# An antibody Fv against a basic surface of an archaeal RelE/StbE toxin

The binder covers a surface built from a loop rich in basic residues, neighbouring strands that carry hydrophobic side chains, and a short helical stretch. This surface belongs to an archaeal mRNA interferase toxin of the RelE/StbE family, and the binder is an antibody Fv. Every structure and change in binding described here comes from computation, and none has been measured.

Target: MKYKIKTTKPFEKDFKNSNKNIREIAINKIEKLRNNPHSFKRLHGSLKGKYSLRVGEYRIVYAIDDDKKEVILYCLSHRKKVYERV

Starting design: VH: EVKLVESGGGLVQPGGSLRLSCATSGFTFKNYHMAWVRQPPGKALEWLAFISDSGPVVTTDYSASVKGRFTISRDNSQSILYLQMNTLRAEDSATYYCARLDKKVGAYAYWGQGTLVTVSA VL: QVLMTQTPLSLPVSLGDQASISCRSSQSLLDDDDINVLEWYLQKPGQSPKLLIYKASNRFSGVPDRFSGSGSGTDFTLKISRVEAEDLGVYYCFQDYGDEDTFGGGTKLEIK

Predicted structure:
């Protein structure tokens, strides 16, 4: 069962502004979301209902739409700033 | 002023259905996570269900006690939160509260006054 | 499921007393950034719950400084330095770090 990856404008801006090493790691890890998006860390508080995918010191925050089989990428943010991007 | 007002409670027979509403005002409803919490008479608070803000996708989660029987939903055009309750049981008798998560603190800072549901033969 | 155990179940006090309420969780509430995902709520008689403390030790806006939260991991404490009549009611700890959100069983603060 495969999920479609959808991006948002904030994610695209973050991705464009990240360094090459982070972008390369992010691409490889995003492909894992197509097969098993529920297996990564669930977030709490203001980001409850969303998930976090580790990319070095950065995190991809995403949500899962099981009805449409879509993964929505919200941002690519440093781990200490994830909850500041609400 | 943030306001949350629950309605739709009442007396219902076991096996019946009821839909609760939480009318909201004083904030941009679609941007906030919401929850339902209940309290049986004389007993502890029990979290029931969560619905995320309306980013590109809305997510939900449920306690095991109500999963499959209750459905949380939101109408962003009217700024109303709903709880559809099906297959009601006596243990579902409680006061039902809606609550809004405060974005900065990540906790439920705003609550309605509650609506009473009584499930009785 | 994370079990939240509060003690005592009932705490009779005289006005002006210090009160101390314990909450223990079945798993650590300390997240990857060393934040304790633990809240305290007060429900006064006939009222809706009110947020007092978030992240174990931070007072919510408008909460008097006689309320303080402490603890980490699995053991948490709410203290009231000088109980006033408006503090009477039921206190709940709450976590939303685990798979399901859970409240403690409550601690009733009441007059002797």
């Amino acid at each position: 069962m495969k999920y479609k990856i959808k991006t948002t404008k904030p994610f695209e801006k973050d991705f464009k502004n990240s360094n090459k090493n982070i972008r390369e790691i992010a691409i490889n890890k995003i492909e894992k979301l197509r097969n098993n998006p529920h297996s990564f860390k669930r977030l709490h508080g203001s980001l409850k209902g969303k998930y976090s995918l580790r990319v070095g010191e950065y995190r991809i925050v995403y949500a899962i739409d099981d009805d449409k089989k879509e993964v929505i990428l919200y941002c690519l943010s440093h781990r200490k700033k994830v909850y500041e991007r609400v | 002023e943030v306001k949350l007002v629950e309605s739709g409670g009442g007396l219902v027979q076991p096996g019946g259905s009821l839909r609760l509403s939480c009318a909201t005002s004083g904030f941009t409803f679609k941007n906030y996570h919401m929850a339902w919490v209940r309290q049986p008479p004389g007993k502890a608070l029990e979290w029931l269900a969560f619905i995320s803000d309306s980013g590109p996708v809305v997510t939900t989660d449920y306690s095991a006690s109500v999963k499959g029987r209750f459905t949380i939903s939101r109408d962003n055009s009217q700024s109303i939160l709903y709880l559809q309750m099906n297959t009601l049981r006596a243990e579902d008798s409680a006061t039902y509260y809606c609550a809004r998560l405060d974005k900065k603190v990540g906790a439920y800072a705003y609550w309605g006054q509650g609506t009473l549901v009584t499930v009785s033969a | 499921q994370v079990l939240m155990t509060q003690t005592p179940l009932s705490l009779p006090v005289s006005l002006g007393d210090q009160a101390s309420i314990s909450c223990r969780s079945s798993q650590s509430l300390l997240d990857d950034d060393d934040i304790n995902v633990l809240e305290w709520y007060l429900q006064k008689p006939g009222q809706s719950p009110k947020l007092l403390i978030y992240k174990a030790s931070n007072r919510f806006s408008g909460v008097p400084d006689r309320f303080s939260g402490s603890g980490s991991g699995t053991d948490f404490t709410l203290k009231i330095s000088r109980v006033e009549a408006e503090d009477l009611g039921v206190y709940y700890c709450f976590q939303d770090y685990g798979d399901e959100d859970t409240f403690g069983g409550g601690t009733k603060l009441e007059i002797k």

Numbering is sequential along each chain. Binder residues are marked heavy-chain or light-chain, and all others belong to the target. Each round mutates the template, the best design so far.

## Round 1

Mutating heavy-chain leucine 101 to arginine and light-chain aspartate 99 to glycine makes predicted binding much weaker. In the template, the CDR-H3 leucine rests on Gly45 and the CDR-L3 aspartate grazes Arg42. The mutant cannot be placed reliably. Adding a positive charge and removing a negative one plausibly suits this basic surface poorly, but the two effects cannot be separated. The template stays.

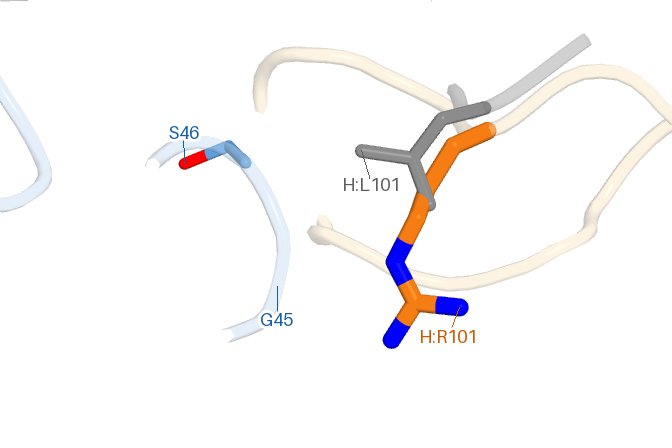
Heavy-chain leucine 101 to arginine near Gly45 and Ser46, with the old side chain gray, the new one orange and target residues blue. Throughout, dashed lines are the polar contacts of just the one model drawn; a bond that most other predictions lack is treated as absent in the text.

## Round 2

With light-chain aspartate 31 to glutamate, in CDR-L1, the design ranks about level with the template. The longer acid keeps the hydrogen bond to His44, packs against His44 and Lys41, and forms a salt bridge with Lys41. However, light-chain Asp32 loses its own bridge to Lys41, and light-chain Asp33 its bridge to Arg79. Gains and losses appear to cancel, and the mutation is not kept.

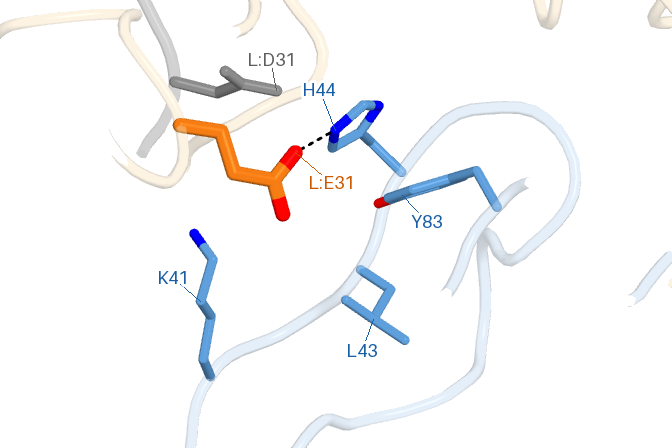
Light-chain aspartate 31 to glutamate, with Lys41, Leu43, His44 and Tyr83.

## Round 3

Heavy-chain valine 57 to tryptophan scores far below the template. The CDR-H2 valine lies against Asp65 and Ile72 on the strands, whereas the mutant has no dependable pose. The indole may be too large for this spot, and the valine stays.

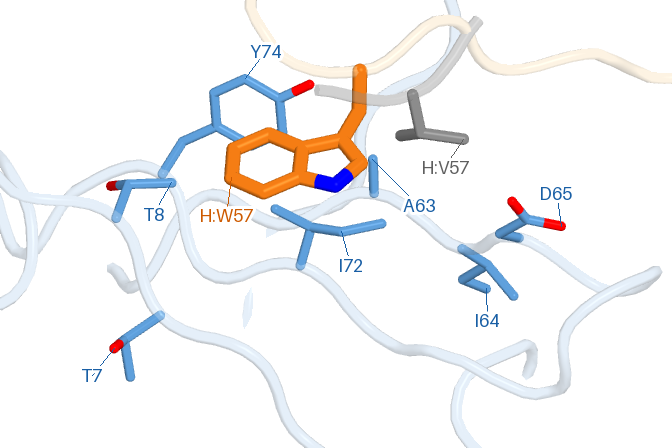
Heavy-chain valine 57 to tryptophan, with Ala63, Ile64, Asp65, Ile72 and Tyr74.

## Round 4

Predicted binding is weaker after light-chain aspartate 96 to histidine. This CDR-L3 aspartate only brushes His44, Gly45 and Lys48. A ring could crowd that loop, although the mutant's pose is too uncertain to show it. The template is unchanged.

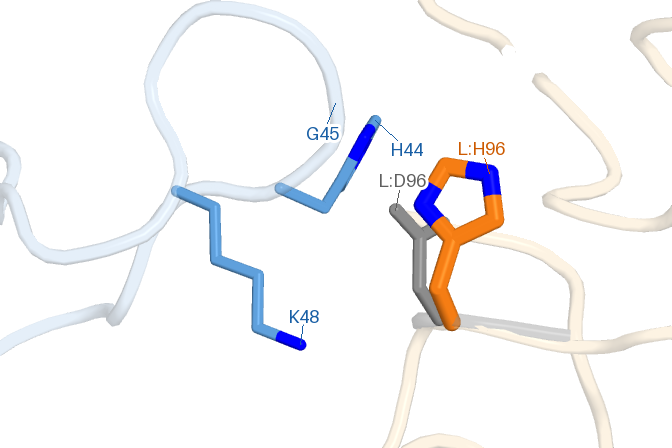
Light-chain aspartate 96 to histidine, with His44, Gly45 and Lys48.

## Round 5

Two light-chain mutations, aspartate 99 to glutamate and aspartate 101 to glutamate, together make predicted binding much stronger. Where the aspartate hardly reaches Arg42, light-chain Glu99 packs against it, forms a salt bridge with it and makes a backbone hydrogen bond to Lys48. Light-chain Glu101 keeps the bridge to Lys48 and adds packing.

Elsewhere, light-chain Asp33 pairs with Arg59, light-chain Asp96 pairs with Lys48 and heavy-chain Thr59 settles on Gly49, while light-chain Asp32 loses its bridge to Lys41. An extra methylene probably gives these CDR-L3 acids useful reach, though neither can take the credit alone. Both enter the template.

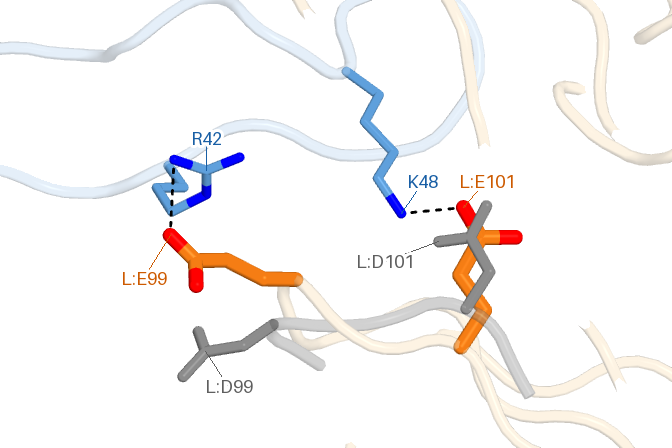
Light-chain aspartates 99 and 101 to glutamate, with Arg42 and Lys48.

## Round 6

Heavy-chain aspartate 53 to glycine leaves predicted binding essentially unchanged. This CDR-H2 acid bridges to Lys50 in the starting design but only skims it in the current template, so there seems little to lose. The glycine makes no lasting contact, and heavy-chain Lys103 gains a backbone hydrogen bond to Ser46. The aspartate is retained.

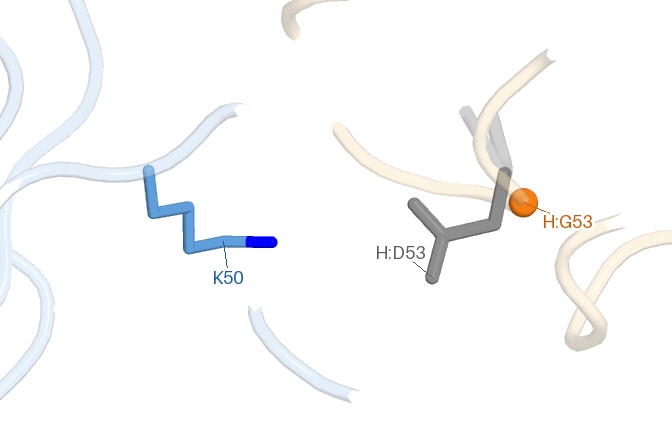
Heavy-chain aspartate 53 to glycine, with Lys50.

## Round 7

The design carrying light-chain aspartate 96 to serine ranks higher and becomes the template. The serine gives up the salt bridge to Lys48 and only grazes His44. Heavy-chain Asp61, in the framework, switches from Arg42 to Lys48, and light-chain Glu101 keeps its bridge to that lysine but loses the packing.

Lys48 thus still has two acidic partners, and a third acid nearby may bring more repulsion than benefit. Since histidine also removes the charge yet ranks lower on an earlier template, small size probably matters too.

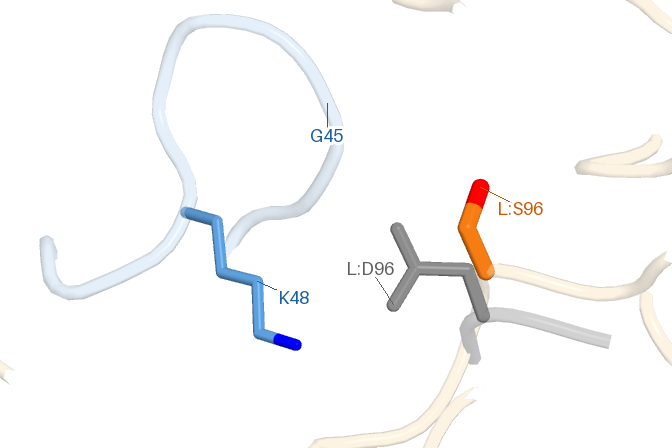
Light-chain aspartate 96 to serine, with Gly45 and Lys48.

## Round 8

Heavy-chain proline 56 to methionine scores on a par with the template. The CDR-H2 proline packs against both Ile72 and Tyr74, the methionine against Ile72 alone. A longer nonpolar side chain appears to offer no advantage here, and it is not adopted.

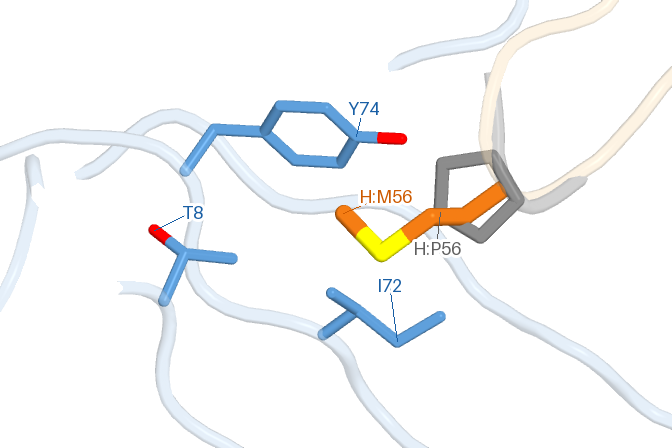
Heavy-chain proline 56 to methionine, with Thr8, Ile72 and Tyr74.

## Round 9

Combining heavy-chain glycine 106 to asparagine with light-chain isoleucine 35 to proline ranks much lower. In CDR-H3, the asparagine turns a glancing contact with Gly45 and Ser46 into packing and hydrogen-bonds to the Ser46 backbone. In CDR-L1, the proline loses the isoleucine's contact with Tyr83.

The acids of CDR-L1 rearrange: light-chain Asp31 and Asp33 pair with Lys41, and light-chain Asp34 trades its Arg79 bridge for packing on Tyr83. Light-chain Tyr97 loses a hydrogen bond to Lys41. Proline may distort the loop, or asparagine may crowd the interface. Neither is kept.

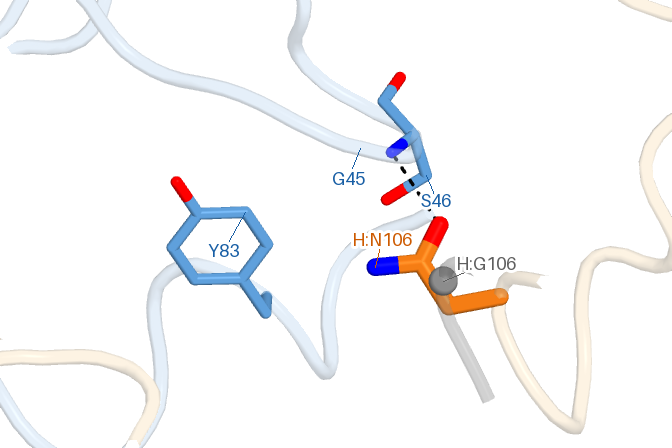
Heavy-chain glycine 106 to asparagine, with Gly45, Ser46 and Tyr83.

## Round 10

Light-chain aspartate 32 to glycine weakens predicted binding. The aspartate packs against Lys41, which the glycine scarcely reaches. Light-chain Asp31 and Asp33 form bridges to that lysine, while light-chain Tyr97 loses its hydrogen bond to it. The lost packing and charge, or a floppier CDR-L1, may outweigh the new pairs. The template stands.

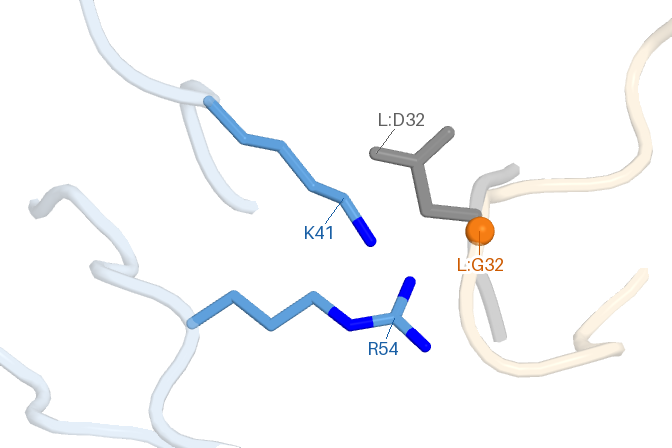
Light-chain aspartate 32 to glycine, with Lys41 and Arg54.

## Round 11

On changing heavy-chain leucine 101 to phenylalanine, the design falls far below the template in rank. Leucine now covers Gly45 and Ser46, but the ring meets only Gly45. Heavy-chain Lys103 gains packing on Ser46, and light-chain Gly98 a backbone hydrogen bond to Lys48. CDR-L1, however, loses its bridges from light-chain Asp33 to Arg59 and light-chain Asp34 to Arg79, along with light-chain Ile35 packing on Tyr83.

A larger residue here may shift the whole Fv, which would also fit the arginine in round 1. The leucine remains.

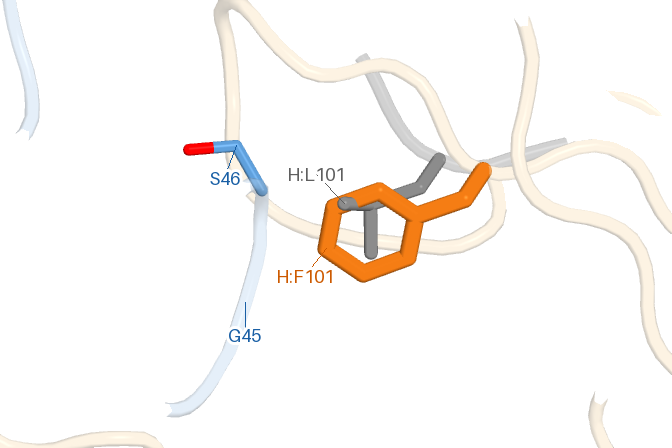
Heavy-chain leucine 101 to phenylalanine, with Gly45 and Ser46.

## Round 12

Predicted binding is far weaker with light-chain aspartate 31 to tyrosine. The ring spreads over Lys41, Leu43, His44 and Tyr83 but lacks the aspartate's hydrogen bond to His44. Light-chain Asp32 takes over Arg59 from light-chain Asp33, and both the light-chain Asp34 bridge to Arg79 and the light-chain Tyr97 bond to Lys41 disappear. As glutamate is tolerated here, the position seems to prefer an acid to aromatic bulk. The tyrosine is dropped.

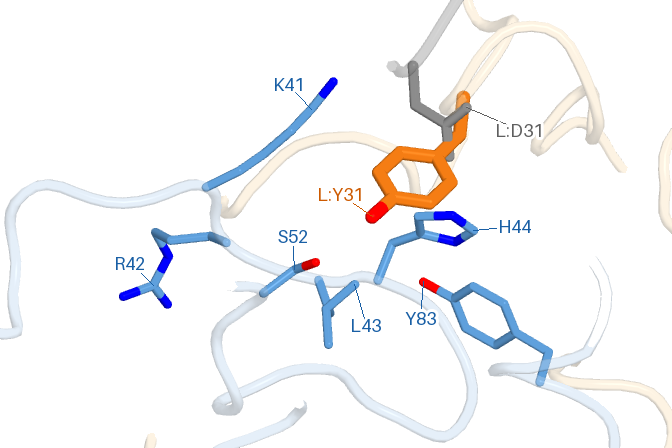
Light-chain aspartate 31 to tyrosine, with Lys41, Leu43, His44 and Tyr83.

## Round 13

Heavy-chain proline 56 to aspartate scores above the template and replaces it. The aspartate preserves packing on Ile72 and Tyr74 and adds a hydrogen bond to Tyr74, whose hydroxyl is a natural donor to a carboxylate. Neither proline nor methionine makes this bond, so it is a likely source of the gain. It comes despite two lost hydrogen bonds, from light-chain Asp31 to His44 and light-chain Tyr97 to Lys41.

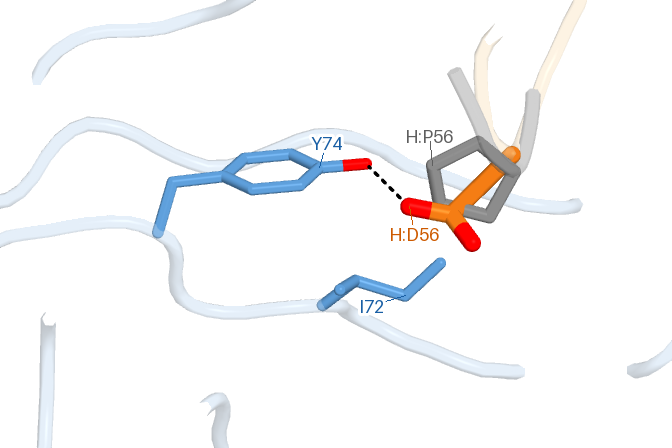
Heavy-chain proline 56 to aspartate, with Ile72 and Tyr74.

## Round 14

Heavy-chain aspartate 56 to proline, paired with light-chain glutamate 101 to serine, scores well below the template, a large drop. The proline keeps the packing but forfeits the Tyr74 hydrogen bond, and the serine loses the Lys48 bridge with nothing steady in its place. Light-chain Asp31 regains its bond to His44, and light-chain Gly98 makes a backbone bond to Lys48.

The drop exceeds the gain it reverses from round 13, suggesting that losing the glutamate also costs something. Both mutations are discarded.

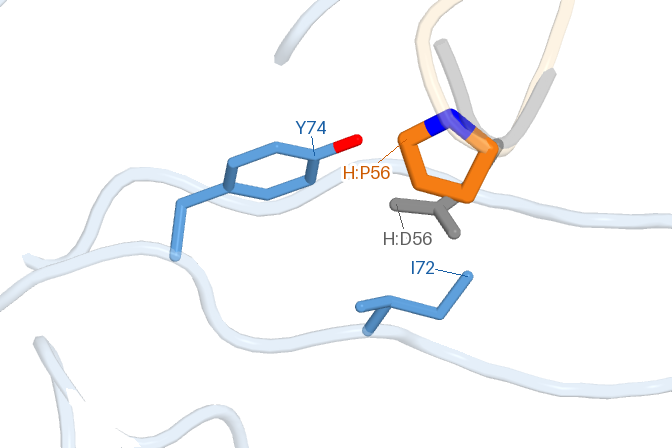
Heavy-chain aspartate 56 to proline, with Ile72 and Tyr74.

## Round 15

With heavy-chain glycine 106 to histidine and light-chain aspartate 32 to tryptophan, the design ranks far lower. The histidine replaces a faint contact with packing on Gly45, Ser46 and Tyr83, plus hydrogen bonds to Ser46. The tryptophan lies against Lys41, Leu43, Ser52 and Arg59 but sacrifices the bridge the aspartate now makes to Arg54.

Light-chain Asp31, Asp34 and Ile35 lose their contacts with His44, Arg79 and Tyr83, respectively. Added bulk probably unseats CDR-L1, though either mutation could be responsible. The template is kept.

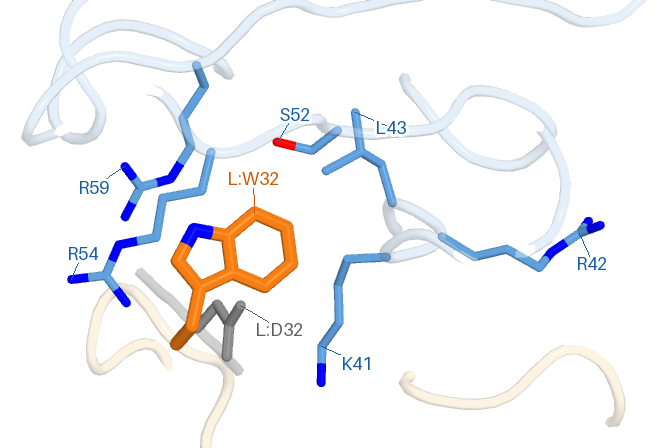
Light-chain aspartate 32 to tryptophan, with Lys41, Leu43, Ser52, Arg54 and Arg59.

## The final design

The best design is the template from round 13, with heavy-chain Asp56 and light-chain Ser96, Glu99 and Glu101. Its interface is modelled with confidence, and its predicted binding is much stronger than that of the starting design.

Final design: VH: EVKLVESGGGLVQPGGSLRLSCATSGFTFKNYHMAWVRQPPGKALEWLAFISDSGDVVTTDYSASVKGRFTISRDNSQSILYLQMNTLRAEDSATYYCARLDKKVGAYAYWGQGTLVTVSA VL: QVLMTQTPLSLPVSLGDQASISCRSSQSLLDDDDINVLEWYLQKPGQSPKLLIYKASNRFSGVPDRFSGSGSGTDFTLKISRVEAEDLGVYYCFQSYGEEETFGGGTKLEIK

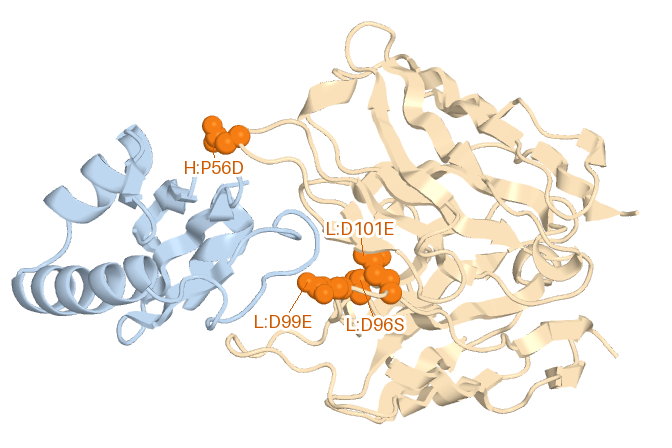
The whole final complex, with the target pale blue, the binder pale orange and side chains that differ from the start as orange spheres.

## What this target wants from a binder

The predictions favor well-placed acids. Light-chain Glu99 and Glu101 reach Arg42 and Lys48, helped by heavy-chain Asp61, while a small neutral residue suits light-chain position 96. In CDR-L1, light-chain aspartates 31 to 34 face Lys41, His44, Arg54, Arg59 and Arg79. At the strands, heavy-chain position 56 does best with an aspartate that can hydrogen-bond to Tyr74.

Close packing supports these polar contacts: heavy-chain Leu101 and His33 at Gly45 and Ser46, heavy-chain Phe50 at Lys48, heavy-chain Val57 at Asp65, light-chain Val37 and Tyr97 at His44, and light-chain Ile35 at Tyr83.

The predictions disfavor larger aromatic residues at heavy-chain positions 57 and 101 and light-chain positions 31 and 96, as well as glycine at light-chain position 32. Heavy-chain Gly106 is best left small, though it is only ever changed alongside another residue. Above all, they argue against extra local contact that comes at the expense of the CDR-L1 salt bridges.